# A nanobody against ribosomal protein uS11

## The covered surface

The nanobody covered a β-strand, an adjoining loop and a neighbouring helix on small ribosomal subunit protein uS11 from Anaplasma phagocytophilum. This surface combined exposed backbone groups with hydrophobic and charged side chains. All structures and changes in binding described here were computed, and none was checked by experiment.

Target sequence: MAVVKKKRNVVVGRVHICATYNNVIVTIADQQGHVLVTTSAGACNFKGSKKSTPYAAQETVARAVKAVIERNGMKTVSVCISGPGAGREAAIRAVQACNLNVTSIKDVTKLPHNGCKLPKRRRV

Starting nanobody: QVQLQESGGGLVQAGGSLRLSCAASGRTFILDAMGWFRQAPGKEREFVAAILLYRDLSYDADSVKGRFAISRDNAKNTVYLQMNSLKPEDTAVYYCAARRDDTINLNPKEYDYWGQGTQVTVSS

Predicted structure:
Amino acid sequence: MAVVKKKRNVVVGRVHICATYNNVIVTIADQQGHVLVTTSAGACNFKGSKKSTPYAAQETVARAVKAVIERNGMKTVSVCISGPGAGREAAIRAVQACNLNVTSIKDVTKLPHNGCKLPKRRRV
Amino acid sequence: QVQLQESGGGLVQAGGSLRLSCAASGRTFILDAMGWFRQAPGKEREFVAAILLYRDLSYDADSVKGRFAISRDNAKNTVYLQMNSLKPEDTAVYYCAARRDDTINLNPKEYDYWGQGTQVTVSS
């Protein structure tokens, strides 16, 4: 097992969870949108239909969150969730169960016929 | 221009249940999220639970997870907080709050409209 080097201190971040019918993907970024970690149910060794289960969602979130806590010292997050998959609620609960302060939760699932625009990153 | 009216508070023994209601009136079509905060004597107002009115998303504070459930009835412009397995530390004034943004926010300063509060007292 390679030694994990501590990366840049990122105390406040953003957790993006995509829970589709087929998979769960968790991406954690800083406030500027720079990705710190990406993990999927497949990367956690779930296969086929098991990739979209509540258990796969829980494990995928836990792995991603543990990584940013250990590597970046992350303490506070906002959460964006998209998709209708079975792992949606389990993923939200998994973030809550981790040692992070959640400030907000937003559903960014694209709606048919509405053409939802992606949120623009705020400039500082 | 929007009024929130809480009901359902009262005195209950530990282990008991209460159901709080918050009816919104006035220009309710501008609201996107509603939720509950509570304030015990000498403490700051803390987040309990919130729900999006037009998306399938709700979120509960870790301190009440598994015991409290938020729900909504849009036909009645009402949200509910089902409180089970009540503990003396749940004793507080419970406030209904609403906001014009479709993000669940845990910060009370981000809410535009507030009810008058309803007392919940849990005896040991």

Residues are numbered sequentially along each chain, without an antibody numbering scheme. Every mutation was in the nanobody.

In CDR3, Ile104 and Leu106 formed backbone-to-backbone hydrogen bonds with target Ile105 and Thr103, respectively, while binder Asp102 and Thr103 engaged target Lys106. In CDR2, Arg55 formed a salt bridge with target Asp107, Leu57 rested on target Ile105, and Tyr59 lay against target Ile92, Gln96 and Ile105. Binder Asp56 and Asp60 made backbone hydrogen bonds to target Arg88 and Gln96, respectively. This nanobody was the initial working design, the top-ranked sequence from which each candidate was made.

## The strand around target Ile105

Leu57Val/Ile104Leu ranked far worse than the working design. Both original residues had met target Ile105, one by packing and the other through its backbone. The candidate could not be placed reliably on the target, so no new contacts explained the cost of these conservative mutations.

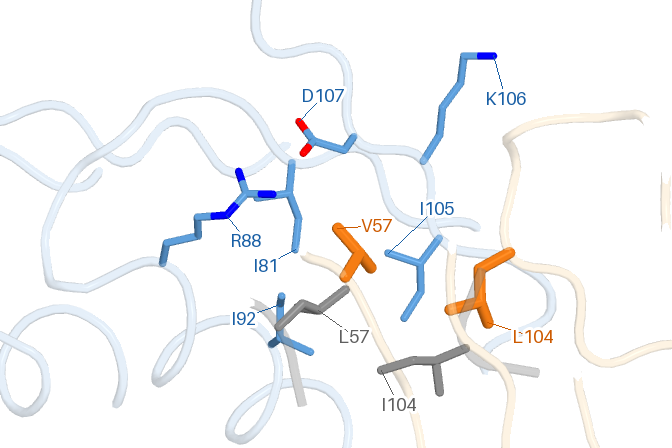
Leu57Val/Ile104Leu near target Ile92, Ile105 and Lys106, with old side chains in gray, new ones in orange and target residues in blue. Each close-up shows one of several predicted models, with close polar atoms joined by dashes; some don't hold up in repeat predictions, and the text doesn't count them.

Ile104Leu/Asn105Gly was predicted to bind much worse. Binder Leu104 kept the backbone bond to target Ile105, and the glycine, like the asparagine, only grazed the target. The nanobody shifted, however, gaining packing against target Arg93, Val102 and Ser104 but losing the bond from its Asp60 to target Gln96. Glycine may have loosened the loop, although its effect was not isolated.

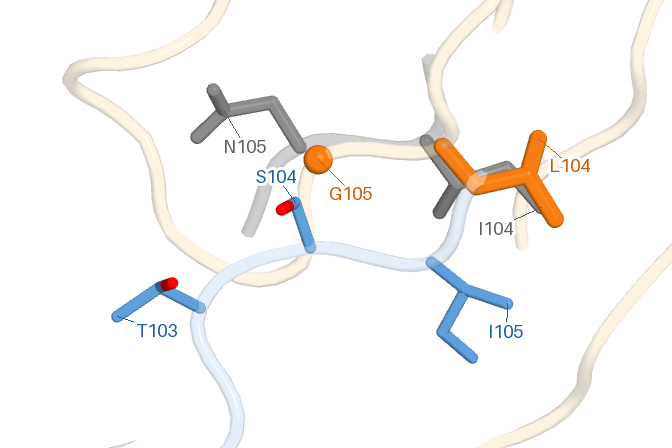
Ile104Leu/Asn105Gly beside target Thr103, Ser104 and Ile105.

With Arg55Phe/Leu106Pro, the nanobody was far less likely to bind, by the model, and no dependable pose emerged. Phenylalanine could not reproduce the arginine's salt bridge to target Asp107 or its hydrogen bond to the target Thr109 backbone. Proline, which lacks an amide hydrogen, may also have disturbed backbone pairing with target Thr103.

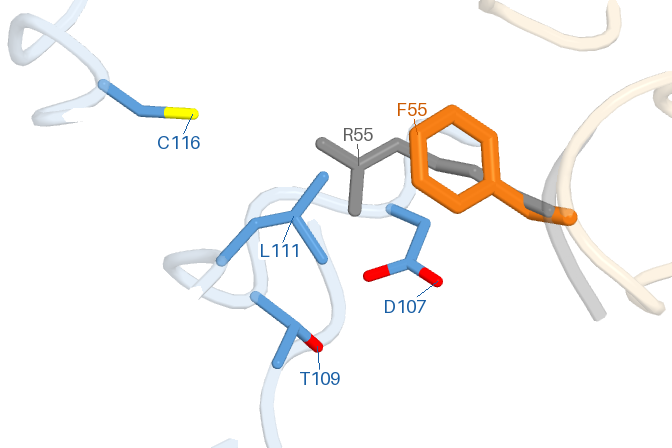
Arg55Phe laid onto the working design's pose, with target Asp107, Thr109 and Leu111.

Leu57Ile/Leu106Tyr ranked much lower. The leucines had packed against target Ile105 and Thr103, respectively, and the position of their replacements was uncertain. Altered branching at the first site or a bulky ring at the second could have spoiled the fit.

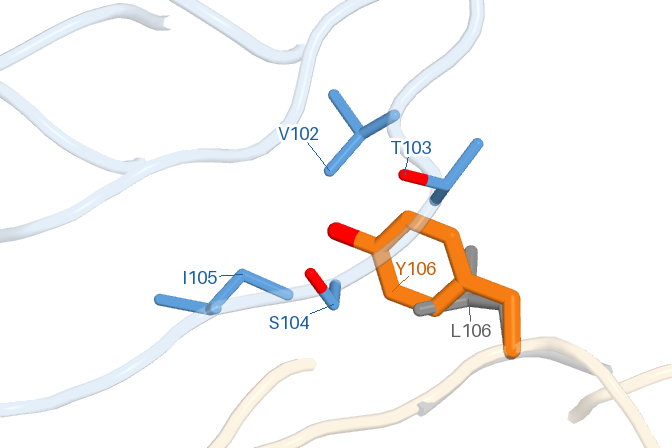
Leu106Tyr superimposed on the working design's pose, near target Val102, Thr103 and Ser104.

Asp102Leu/Ile104Asp was expected to hurt binding severely. It removed the charge that had paired with target Lys106 and put a carboxylate on the residue bonded to target Ile105, where shedding water could be costly. No credible complex was available to distinguish these explanations.

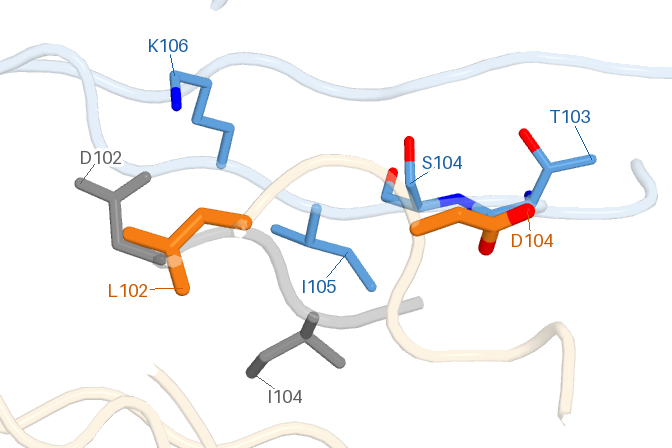
Asp102Leu/Ile104Asp laid onto the working design's pose, beside target Ile105 and Lys106.

The single mutation Leu57Phe ranked far worse. The ring retained the leucine's contact with target Ile105 and reached target Asp107, while binder Tyr59 and Asp60 gained interactions with target Arg93. However, binder Arg55 lost its packing against target Asp107 and Leu111, and binder Asp56 lost its bond to target Arg88. The larger side chain apparently fitted only at its neighbours' expense.

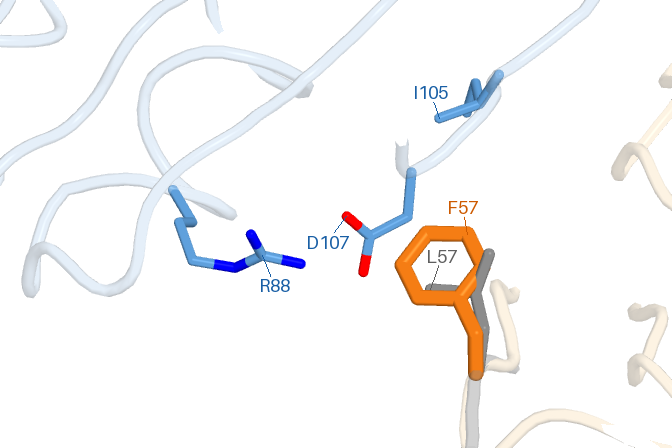
Leu57Phe with target Arg88, Ile105 and Asp107, the earlier binder laid onto the new pose.

## Target Lys106 and the neighbouring helix

Asp102Trp/Thr103Trp made binding much less likely, by the model. The original side chains had held target Lys106 through a salt bridge and a hydrogen bond, and the candidate had no well-defined placement. Loss of the charge, or crowding between adjacent indole rings, may have been responsible.

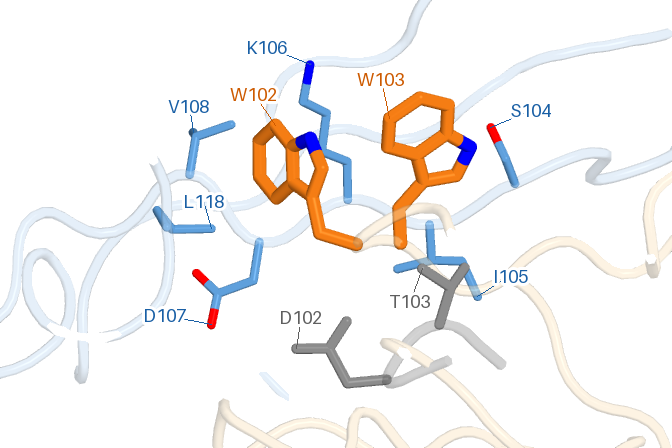
Asp102Trp/Thr103Trp near target Ser104, Lys106 and Val108.

Leu57Phe/Ile104Trp was predicted to bind far worse. It enlarged two residues that had met target Ile105, and its own contacts could not be assigned with confidence. Because Leu57Phe alone had ranked poorly, the result revealed little about the tryptophan.

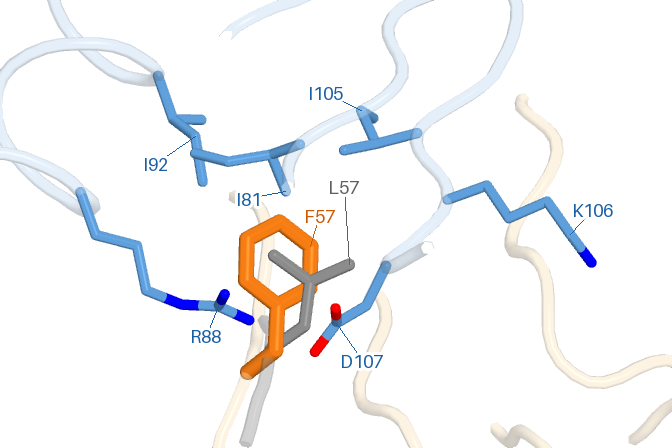
Leu57Phe overlaid on the working design's pose, among target Ile81, Arg88, Ile92 and Ile105.

Asp56Ala/Tyr59Asp ranked far lower and gave no trustworthy pose. Alanine could in principle have preserved the backbone bond to target Arg88. Replacing the tyrosine, however, exchanged a ring lying on target Ile92, Gln96 and Ile105 for a short, charged group, a plausible mismatch with that largely hydrophobic patch. The starting nanobody remained the working design.

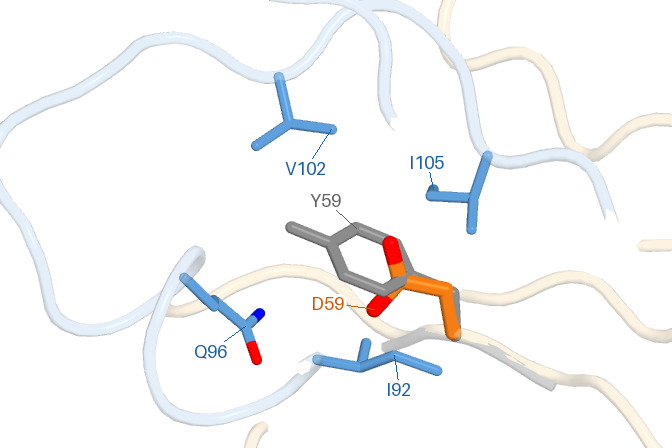
Tyr59Asp laid onto the working design's pose, facing target Ile92, Gln96, Val102 and Ile105.

## The CDR1 and CDR2 margins

Tyr54Arg ranked better and was carried into the working design. Neither side chain made a persistent contact with the target, and the only contact change was that binder Arg55 stopped packing against target Leu111. The contacts did not explain the improvement.

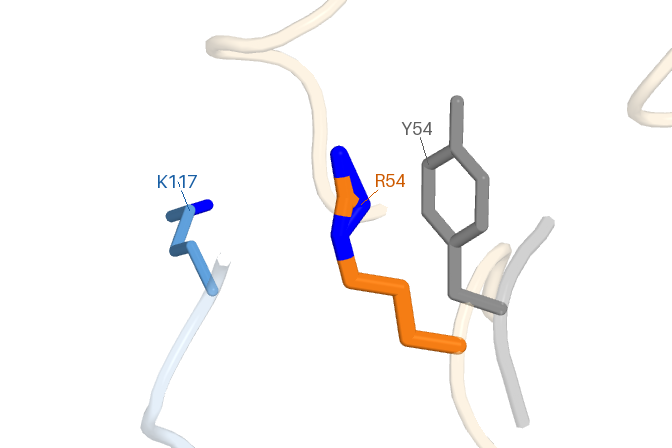
Tyr54Arg shown with target Lys117.

Phe29Ser/Leu52Ser was expected to help, and both mutations were retained. Binder Phe29 had made no lasting target contact, binder Leu52 had only brushed target Asp107, and neither serine engaged the target steadily. Elsewhere, binder Asp101 gained a salt bridge to target Lys106, and the bonds from binder Asp102 and Thr103 to that lysine, seen at the start, were again present. The smaller residues may have let CDR3 settle differently.

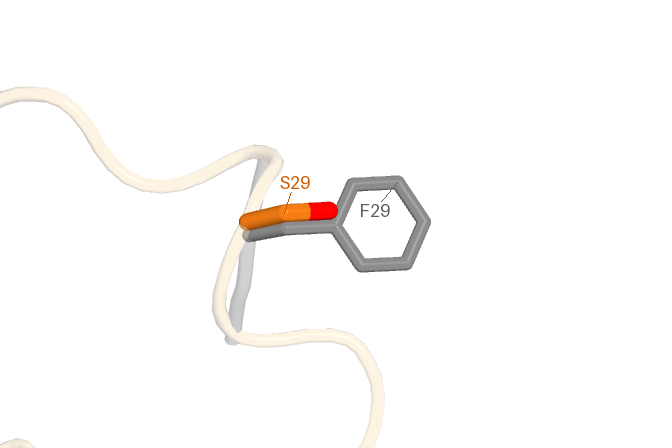
Phe29Ser, with no target residue close enough to be drawn.

## CDR2 and CDR3 along the target strand

Against the updated working design, Leu57Gly/Thr103Tyr ranked much worse. Binder Leu57 had by then been lying across target Ile105, Lys106 and Asp107, and glycine left no side chain to fill that space. The tyrosine replaced a hydrogen-bond partner of target Lys106, but without a reliable pose its role was unknown.

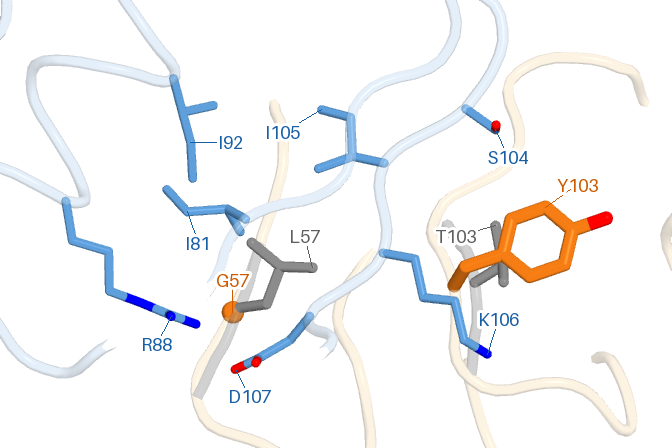
Leu57Gly/Thr103Tyr laid onto the working design's pose, with target Ile105, Lys106 and Asp107.

For Asp102Tyr/Ile104Ser, predicted binding was far worse, and the arrangement of the complex was unresolved. The tyrosine removed a charged partner of target Lys106. Serine could still have offered its backbone to target Ile105, but may have supported the extended conformation less well than β-branched isoleucine.

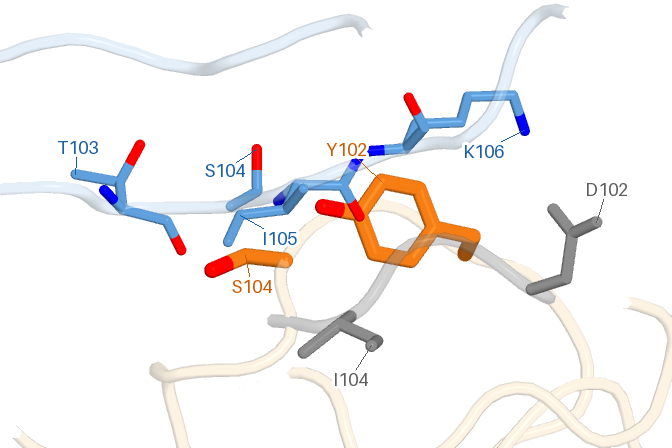
Asp102Tyr/Ile104Ser superimposed on the working design's pose, beside target Ser104, Ile105 and Lys106.

Asn105Ser ranked about the same and was not adopted. Both residues made only glancing contact with target Thr103 and Ser104, which suggested that the asparagine's amide contributed little.

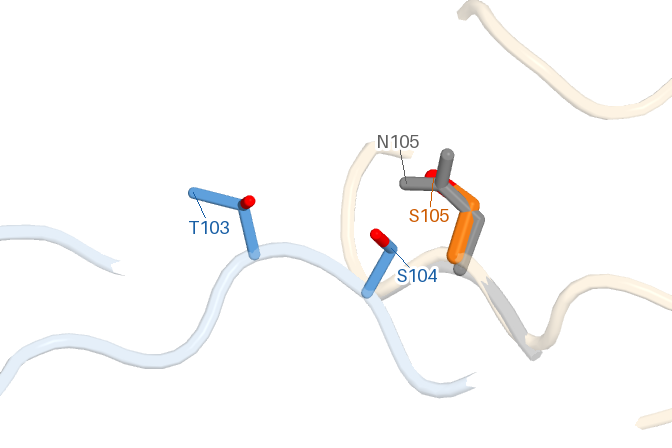
Asn105Ser next to target Thr103 and Ser104.

Arg55Asn/Asp102Tyr was expected to hurt considerably. The short asparagine scarcely reached target Asp107, and the tyrosine leaned on target Lys106 without pairing with its charge, so both original salt bridges disappeared. Binder Asp101 and Thr103 also lost their bonds to that lysine, as did binder Asp56 to target Arg88. Neutral packing appeared to be a poor substitute for this polar network.

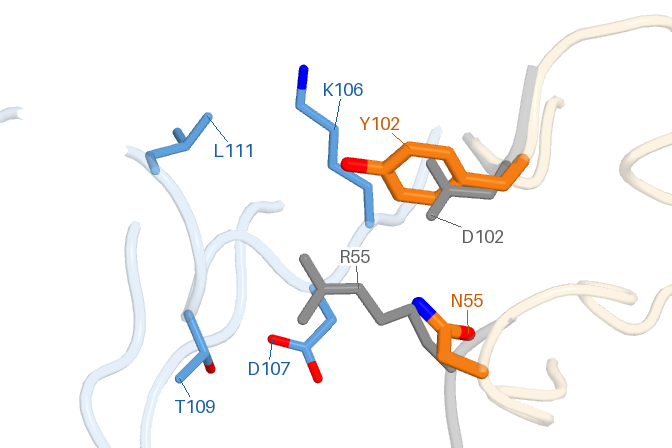
Arg55Asn/Asp102Tyr with target Lys106, Asp107, Thr109 and Leu111.

Asp56Asn left the ranking essentially unchanged, and the working design kept its aspartate. Asparagine preserved the backbone hydrogen bond to target Arg88, consistent with an interaction that did not need a negative side chain.

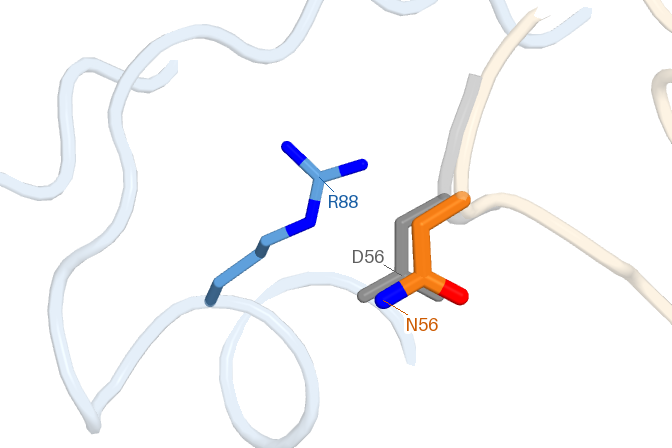
Asp56Asn beside target Arg88.

By the model, Leu57Lys/Tyr59Gln was much less likely to bind. The original pair had covered target Ile105 and its surroundings, including target Ile92 on the helix. No convincing pose was found for the flexible, polar replacements, which probably suited these nonpolar side chains poorly.

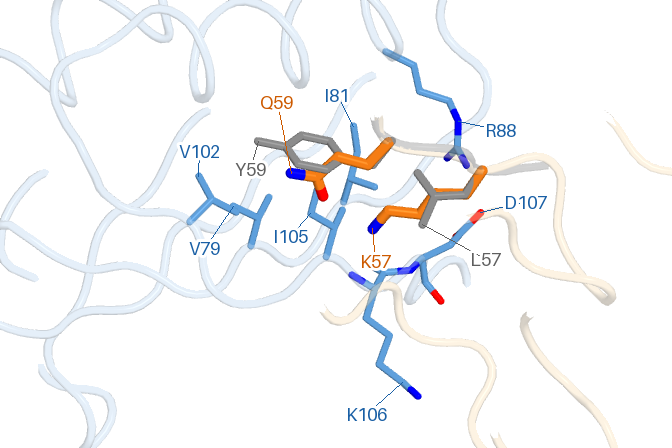
Leu57Lys/Tyr59Gln laid onto the working design's pose, near target Ile81, Arg88, Val102 and Ile105.

Ala33Val/Thr103Trp ranked higher and became the working design. Binder position 33 had no stable target contact before or after. Whereas the threonine had engaged only target Lys106, the tryptophan spread across target Arg14, Ser78, Val79, Cys80, Ser104, Ile105 and Lys106. Binder Ile104 also gained packing against target Ile105, while binder Asp101 lost its salt bridge.

Broad coverage of the sheet plausibly outweighed the lost polar bonds, but neither mutation was tested alone. Thr103Trp had ranked far worse when paired with Asp102Trp in the starting nanobody, so any benefit probably depended on the surrounding residues.

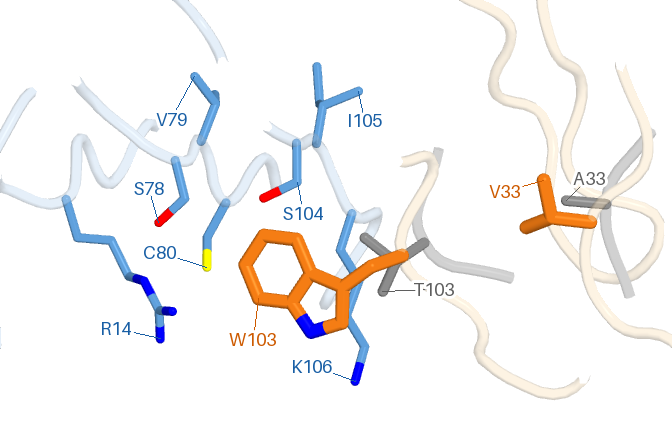
Ala33Val/Thr103Trp with target Arg14, Ser78, Val79, Cys80 and Lys106.

## The assembled interface

The best design overall carried Phe29Ser/Ala33Val/Leu52Ser/Tyr54Arg/Thr103Trp. It was predicted to bind far better than the starting nanobody, and its interface was modelled with confidence.

Final nanobody: QVQLQESGGGLVQAGGSLRLSCAASGRTSILDVMGWFRQAPGKEREFVAAISLRRDLSYDADSVKGRFAISRDNAKNTVYLQMNSLKPEDTAVYYCAARRDDWINLNPKEYDYWGQGTQVTVSS

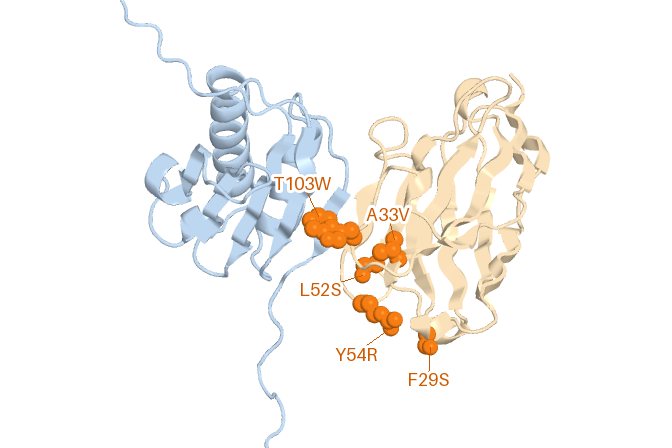
The whole final complex, with the target in pale blue, the binder in pale orange and side chains that differ from the start as orange spheres.

The predictions favored a binder that paired its CDR3 backbone with the target strand and packed side chains around it. Binder Ile104 and Leu106 supplied that pairing, along with aliphatic contact to target Ile105 and Thr103. Binder Trp103, introduced together with Val33, added a broad aromatic face over the sheet.

In CDR2, the favored residues were leucine at 57 against target Ile105, aromatic Tyr59 between strand and helix, and long, positive Arg55 opposite target Asp107. Framework Asp60 and Lys65 added hydrogen bonds to target Gln96. Away from direct contact, the model preferred binder Arg54 and the serine pair at 29 and 52, while binder positions 56 and 105 tolerated modest polar exchanges.

The clearest mutation to avoid was Leu57Phe, which ranked far worse on its own. The predictions also disfavored every pair that replaced binder Arg55, Leu57, Tyr59, Ile104 or Leu106, although those pairs did not isolate individual effects. The same held for binder Asp102, even though it was not among the final contacts.